The target is a cupredoxin domain-containing protein from Actinomycetes: MTSAQAGGAGSASVSSTTITIADFAYGTPVTVVPGGTVTVINNDDVPHTVTSDGPGVFDVNIGPGDTVTFAAPTESGSYDFHCSYHPNMHGSLVVQGQ

The starting binder is a nanobody, numbered sequentially rather than by an antibody scheme: QVQLQESGGGSVQAGGSLRLSCVASGSTSNISTMDWYRQAPGKQRELVAGISRKGSAIYGDFVKGRFTISRDNAKNTVYLQMDSLKPEDTAVYYCAALSYSRLTPPYIYWGHGTQVTVSS

Here is the predicted structure of the unmutated complex.
Amino acid sequence: MTSAQAGGAGSASVSSTTITIADFAYGTPVTVVPGGTVTVINNDDVPHTVTSDGPGVFDVNIGPGDTVTFAAPTESGSYDFHCSYHPNMHGSLVVQGQ
Amino acid sequence: QVQLQESGGGSVQAGGSLRLSCVASGSTSNISTMDWYRQAPGKQRELVAGISRKGSAIYGDFVKGRFTISRDNAKNTVYLQMDSLKPEDTAVYYCAALSYSRLTPPYIYWGHGTQVTVSS
């Protein structure tokens, strides 16, 4: 039973990345490993989504001031997304192995 | 149960200005974003501008600094100042209000629309 200190060493192979929403913007594209955890922080006082432009890949609601997480797609690639309430909000998620 | 009433539409010559207003009434406590959309004949409805309760704003790409959205929370009113109007801006302009609470799915209320006509 030797799982005790696995968390204390290099976490570079487990990627957690953050999309920070402010002023109706997602910021610059973030990069995550396939299946990695994506954190979304909504600093606006209105709800937003992170909704993939391609149908059915991800659709995450984030209330005002909330933080949520979702799992990145398992296939590498660039995934453009938008807000379902504010369609001119555009962002991109890069899913890249290593 | 939110009702939206647009006003201020009309006809102007290219280069002119119009100011649209939209008043929300009814159960307005959960309104978050108030927006203007437009739809020309044969085209899809598109976002013109949106504004949060704190005054953060988003604009459609075609606006290019020509329109300014503002909001008076005490009056539940959103405004769209439209300057340097072009014939391409001819459309029906719709007010929309996004209602949100932690207990219910978000819902969008729509006004009846007001016509803007810009002649060359």

The site consists mostly of loops, where the target's F24, V46, P47, P64 and Y85 offer nonpolar surface among acidic and other polar residues. The nanobody's CDR1 loop meets target F24, V46 and H86, CDR2 meets target D23, F24, D45 and N88, and CDR3 reaches target P47, G63, P64, D66 and Y85. Below, residues are the binder's unless marked as the target's, and each trial mutates the baseline, meaning the best design so far. All structures and outcomes here are computed predictions, untested by experiment.

Is the I58->L + R102->L variant worth pursuing for binding?

No, it is predicted to bind worse. In the baseline, I58 rests against target F24 and N88, while R102 forms a salt bridge with target D66 and a hydrogen bond to the backbone of target P64. A leucine side chain can make neither polar link, which may explain the loss, though the variant cannot be placed reliably.

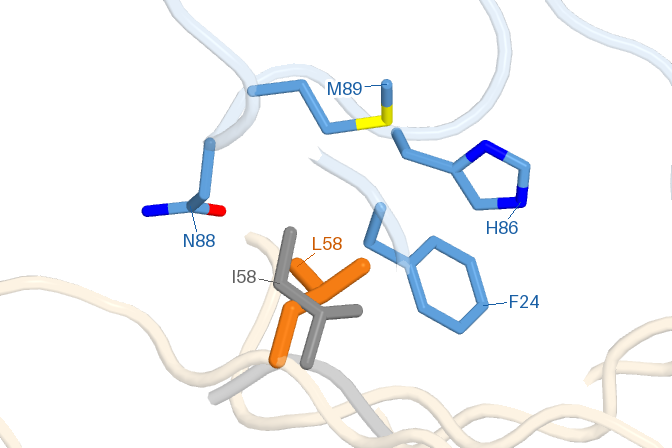
I58->L beside target F24, H86, N88 and M89, with the old side chain gray, the new one orange and the target's residues blue. The close-ups each come from a single predicted structure, whose polar contacts are dashed; a bond that most other predictions lack is treated as absent in the text.

Could you check whether Y59->D + Y100->D gives the target a stronger partner than the baseline?

No, the prediction is a far weaker one, with no dependable pose. Y59 only grazes target N88, but Y100 lies against target P47, G63 and P64. Aromatic rings suit proline surfaces, so losing this one probably hurts, as may bringing negative charges to an acidic site.

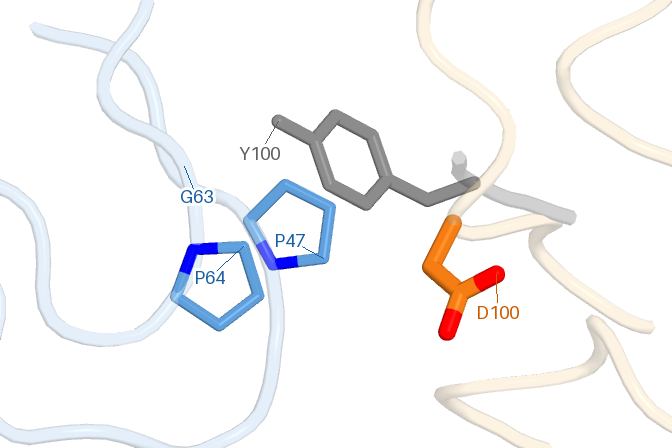
Y100->D, overlaid on the baseline's pose, with target P47, G63 and P64.

How would S32->L + I58->Q change the binder's engagement with the target?

It greatly weakens predicted engagement and leaves the new contacts uncertain. The small S32 sits against target V46, where leucine may not fit, and glutamine puts a polar amide where I58 covers the ring of target F24. Either could be responsible.

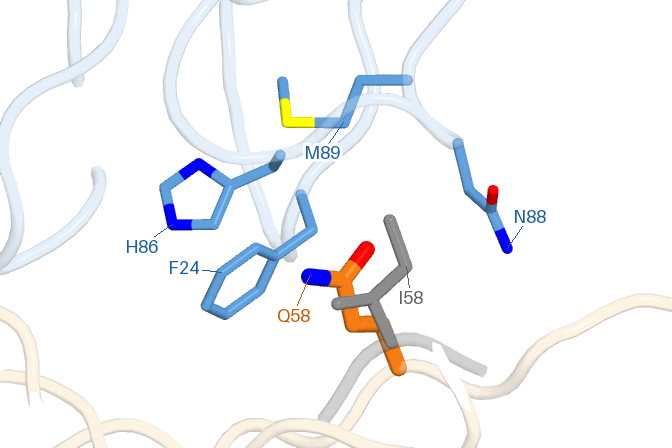
I58->Q beside target F24, H86, N88 and M89.

Is T33->L + P106->M worth pursuing?

No, it is expected to bind worse. T33 touches target F24 and hydrogen-bonds to target H86, and P106 leans on target Y85. No trustworthy pose emerges, but leucine trades a hydroxyl for bulk, and losing the rigid proline may loosen CDR3.

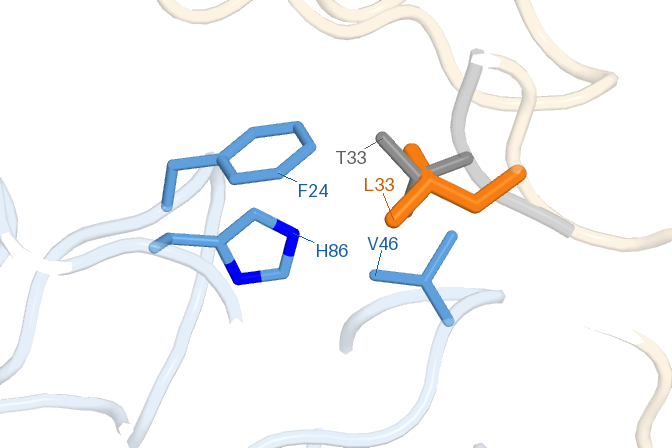
T33->L beside target F24, V46 and H86.

Does T33->N + L98->I give the target a stronger partner?

No, a far weaker one in the model, which cannot settle on a placement. Asparagine changes the shape that T33 presents to target F24 and H86. Isoleucine branches nearer the backbone than L98, perhaps spoiling its fit against target P47 and Y85.

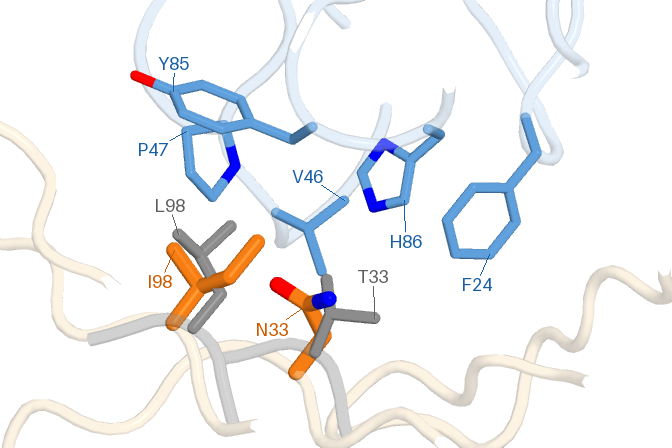
T33->N + L98->I with target F24, V46, P47, Y85 and H86.

How would S56->T + L98->F affect engagement?

It sharply weakens modelled engagement. S56 hydrogen-bonds to target D23 and touches target F24, while L98 fits against target P47 and Y85. Both replacements are larger, so crowding is plausible, although there is no reliable structure to confirm it.

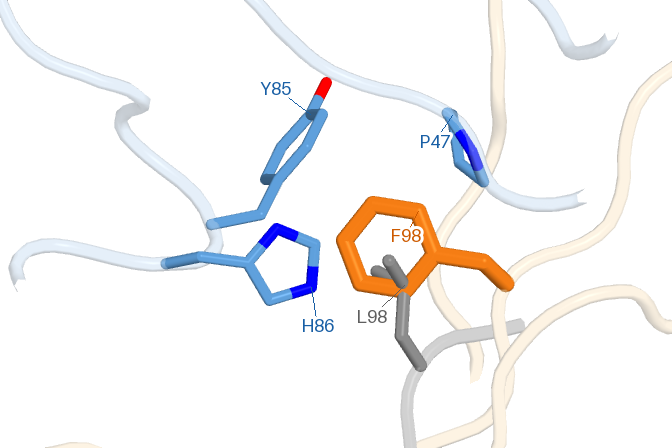
L98->F beside target P47, Y85 and H86.

Is the K54->R + I108->V variant worth pursuing for binding?

Yes, it is predicted to bind better, and it becomes the baseline. K54 lies against target D45 and makes a backbone hydrogen bond to it. R54 keeps both contacts, adding a salt bridge to that aspartate and a hydrogen bond to the backbone of target N43. Nearby, S52 gains contact with target V46, and the R53 backbone bonds to target D45.

Arginine's broad guanidinium group can serve several acceptors at once, which suits this acidic loop. Position 108 has no steady target contact before or after, so R54 is the likelier cause, though the trial does not separate them.

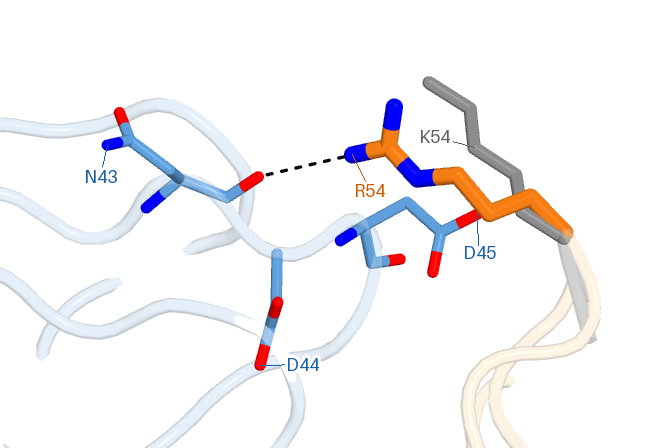
K54->R beside target N43, D44 and D45.

Could you check whether S99->H + P105->S gives the target a stronger partner?

Yes, a stronger one by prediction, and both mutations join the baseline. Neither CDR3 position touches the target consistently, before or after, so the contacts do not explain the gain. An effect on the loop's shape is possible.

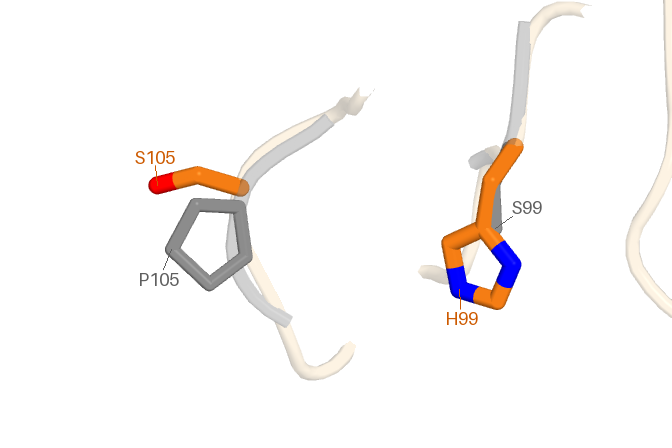
S99->H + P105->S, with no target residue close enough to be drawn.

How would T33->A + S52->T change the binder's engagement?

It strengthens predicted engagement, and the pair is carried forward. Position 33 gives up its packing against target F24 and H86 and its hydrogen bond to the latter, touching target V46 instead. T52 keeps the serine's contacts with target F24 and V46.

Around them, D35 now hydrogen-bonds to target H86, framework Y37 bonds to the backbone of target Y85, and P106 reaches target P47. S56 loses target F24, and R102 loses its bond to the backbone of target P64. A smaller residue at 33 and an extra methyl at 52 may together let the surfaces settle into a better fit.

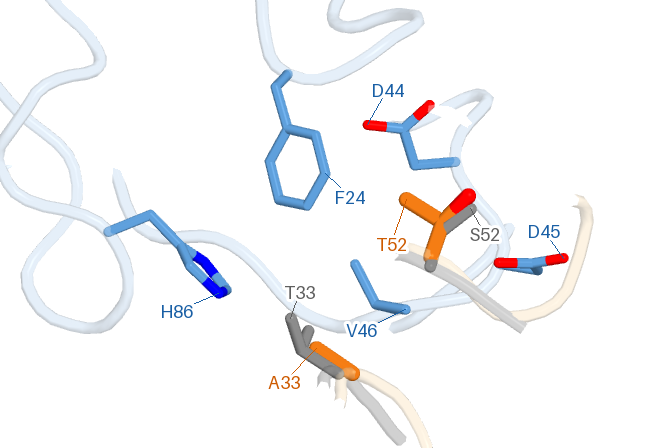
T33->A + S52->T with target F24, D44, D45, V46 and H86.

Is S32->R + S56->T worth pursuing for binding?

No, it is computed to bind far worse. R32 keeps the serine's contact with target V46, reaches target P47, and forms both a salt bridge and a hydrogen bond with target D45. However, R53 loses its hold on that aspartate and A33 leaves target V46. T56 touches target D23 and F24 but lacks the serine's hydrogen bond to the former. The new links apparently do not make up for those displaced.

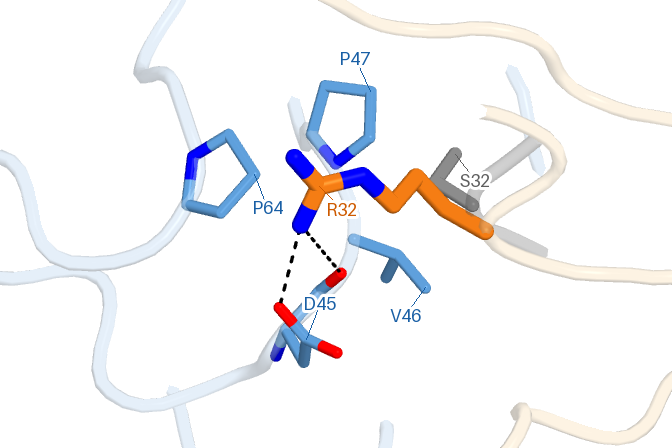
S32->R beside target D45, V46, P47 and P64.

Would R54->K + A57->T give the target a stronger partner than the baseline?

No, a weaker one is predicted. In this baseline, R54 forms its salt bridge with target D44 and still bonds to the backbone of target N43. Lysine loses both while staying on target D45, and R53 loses its contacts there, although T52 gains a hydrogen bond. Position 57 only brushes target F24 either way, which again suggests that arginine at 54 matters.

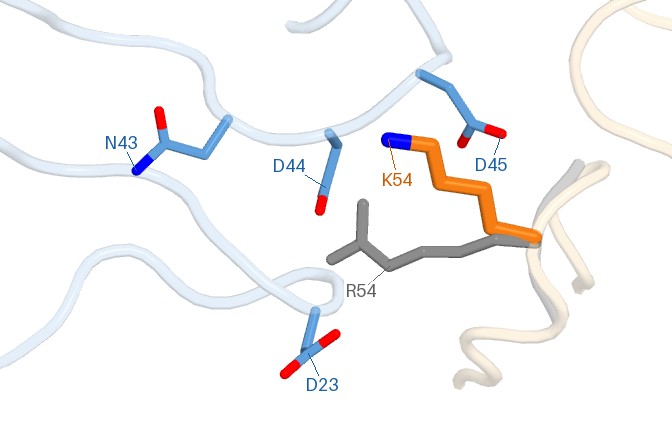
R54->K beside target D23, N43, D44 and D45.

What would I58->G + Y59->R do to engagement?

It greatly weakens computed engagement, leaving no credible pose. Glycine removes the side chain that covers target F24 and N88 and makes the backbone more flexible. That seems a likelier cause than losing the faint contact of Y59 with target N88, but arginine may contribute.

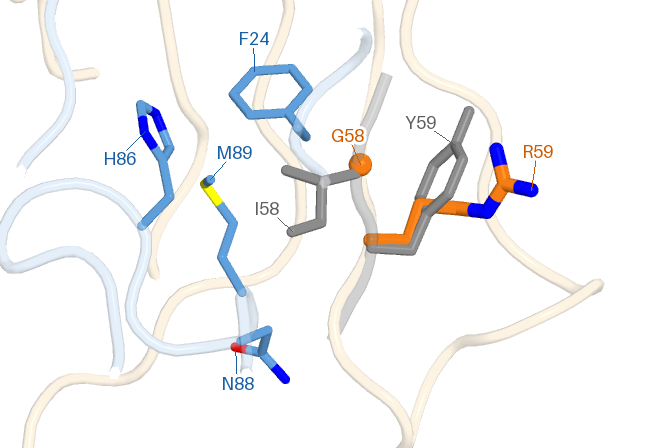
I58->G + Y59->R, overlaid on the baseline's pose, with target F24, H86, N88 and M89.

Is the R53->H + Y59->R variant worth pursuing?

No, its predicted binding is far worse. H53 keeps the arginine's contacts with target D45 and adds a hydrogen bond, while position 59 still just skims target N88. Packing shifts elsewhere: S32, L47 and P106 lose target V46, N88 and P47 respectively, as contacts appear with target D44, H86 and P87. These mixed changes do not clearly explain so large a drop, though both trials containing R59 fare badly.

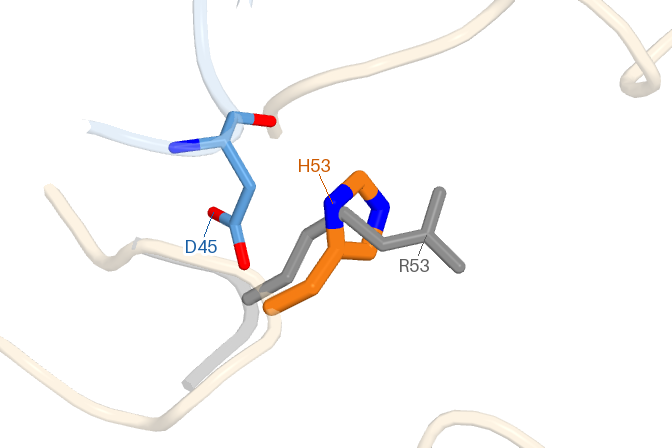
R53->H beside target D45.

Could you check whether A33->Q + T52->K gives the target a stronger partner?

No, the model gives a far weaker one that it cannot place with confidence. A33 and T52 both sit against target V46, and T52 also meets target F24. Long polar side chains probably overfill this nonpolar spot, and burying lysine's charge would be costly.

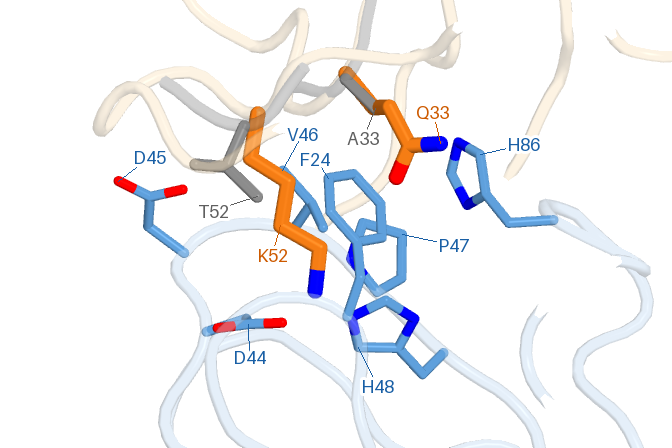
A33->Q + T52->K, overlaid on the baseline's pose, with target residues including F24, D45, V46 and H86.

How would Y100->F + R102->H change engagement with the target?

It weakens predicted engagement by a wide margin. F100 keeps the tyrosine's contacts with target P47, G63 and P64, but the shorter, mostly neutral H102 hardly reaches target D66. The lost salt bridge is the clearest suspect, although the missing tyrosine hydroxyl and packing shifts elsewhere may also count.

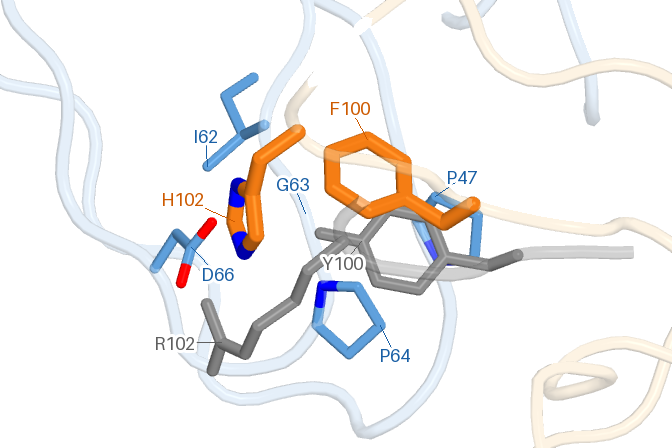
Y100->F + R102->H with target P47, I62, G63, P64 and D66.

Is G50->A + T52->F worth pursuing for binding?

No, it is expected to bind far worse, and its pose is unresolved. G50 lies just within reach of target F24, and T52 fits against target F24 and V46. Adding a methyl at one position and a ring at the other probably takes more room than there is.

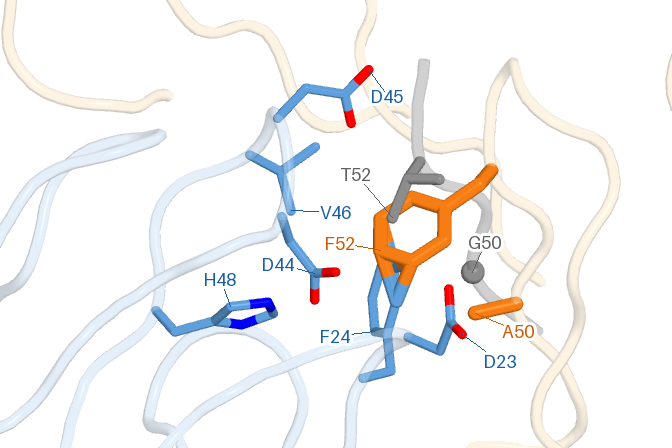
G50->A + T52->F with target D23, F24, D44, D45, V46 and H48.

Does L98->N + R102->Y give the target a stronger partner?

No, a far weaker one is predicted, without a convincing placement. Asparagine offers a polar amide where leucine meets the rings of target P47 and Y85, and tyrosine cannot replace the salt bridge to target D66. CDR3 may therefore lose both anchors at once.

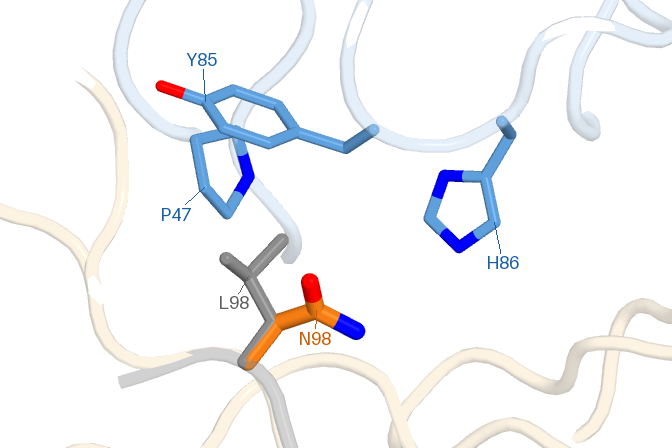
L98->N, overlaid on the baseline's pose, with target P47, Y85 and H86.

How would R53->Q + Y59->W change the binder's engagement?

It weakens modelled engagement. R53 lies against target D45 and bonds to it through the backbone, whereas Q53 scarcely meets it. W59, like the tyrosine, only grazes target N88. New contacts, including a hydrogen bond from D61 to target N88, seem not to offset the looser grip on the acidic loop.

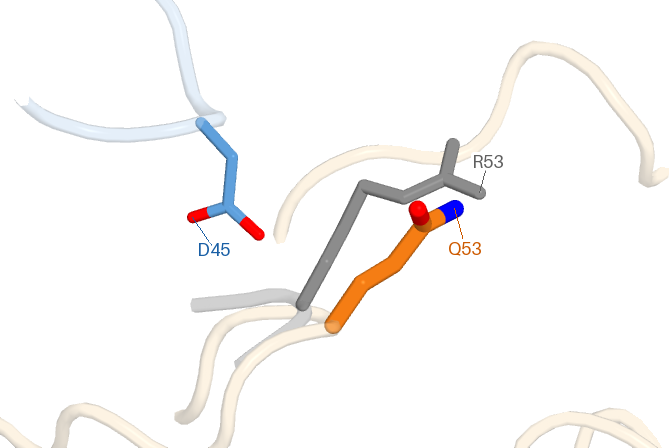
R53->Q beside target D45.

Which design comes out best overall?

It carries T33->A + S52->T + K54->R + S99->H + P105->S + I108->V and is predicted to bind far better than the start, with moderate confidence in its modelled interface. Its sequence is: QVQLQESGGGSVQAGGSLRLSCVASGSTSNISAMDWYRQAPGKQRELVAGITRRGSAIYGDFVKGRFTISRDNAKNTVYLQMDSLKPEDTAVYYCAALHYSRLTSPYVYWGHGTQVTVSS

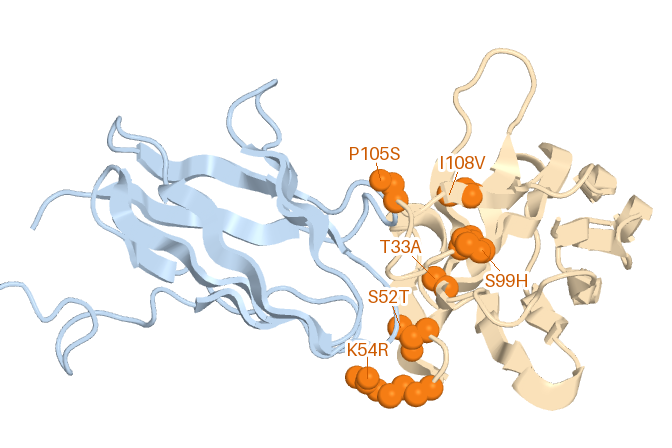
The whole final complex, with the target pale blue, the binder pale orange and the side chains that differ from the start as orange spheres.

What does this target want from a binder?

The predictions favor compact side chains around target F24 and V46: serine at 32, alanine at 33 and threonine at 52, with a nonpolar isoleucine at 58 covering target F24 and N88. In CDR3 they favor leucine at 98, an aromatic ring at 100 and proline at 106, spread over target P47, P64 and Y85. H99 and S105 help as a pair without steady contact.

Around this packing, they favor arginines facing the acidic residues, with R53 and R54 at the target's N43 to D45 loop and R102 at target D66. Hydrogen bonds from S56 to target D23, D35 to target H86 and Y37 to the backbone of target Y85 round out the interface, along with framework L47 against target H86 and N88.

Because the mutations come in pairs, each single preference is an inference. With that caution, the predictions argue against bulk at 32, 33 and 52, threonine at 56, arginine at 59, reshaping or stripping the packing at 58, 98 and 100, and giving up the arginines at 53, 54 and 102. Nor do they reward every new salt bridge: positive charge appears to help where it leaves the neighboring contacts intact.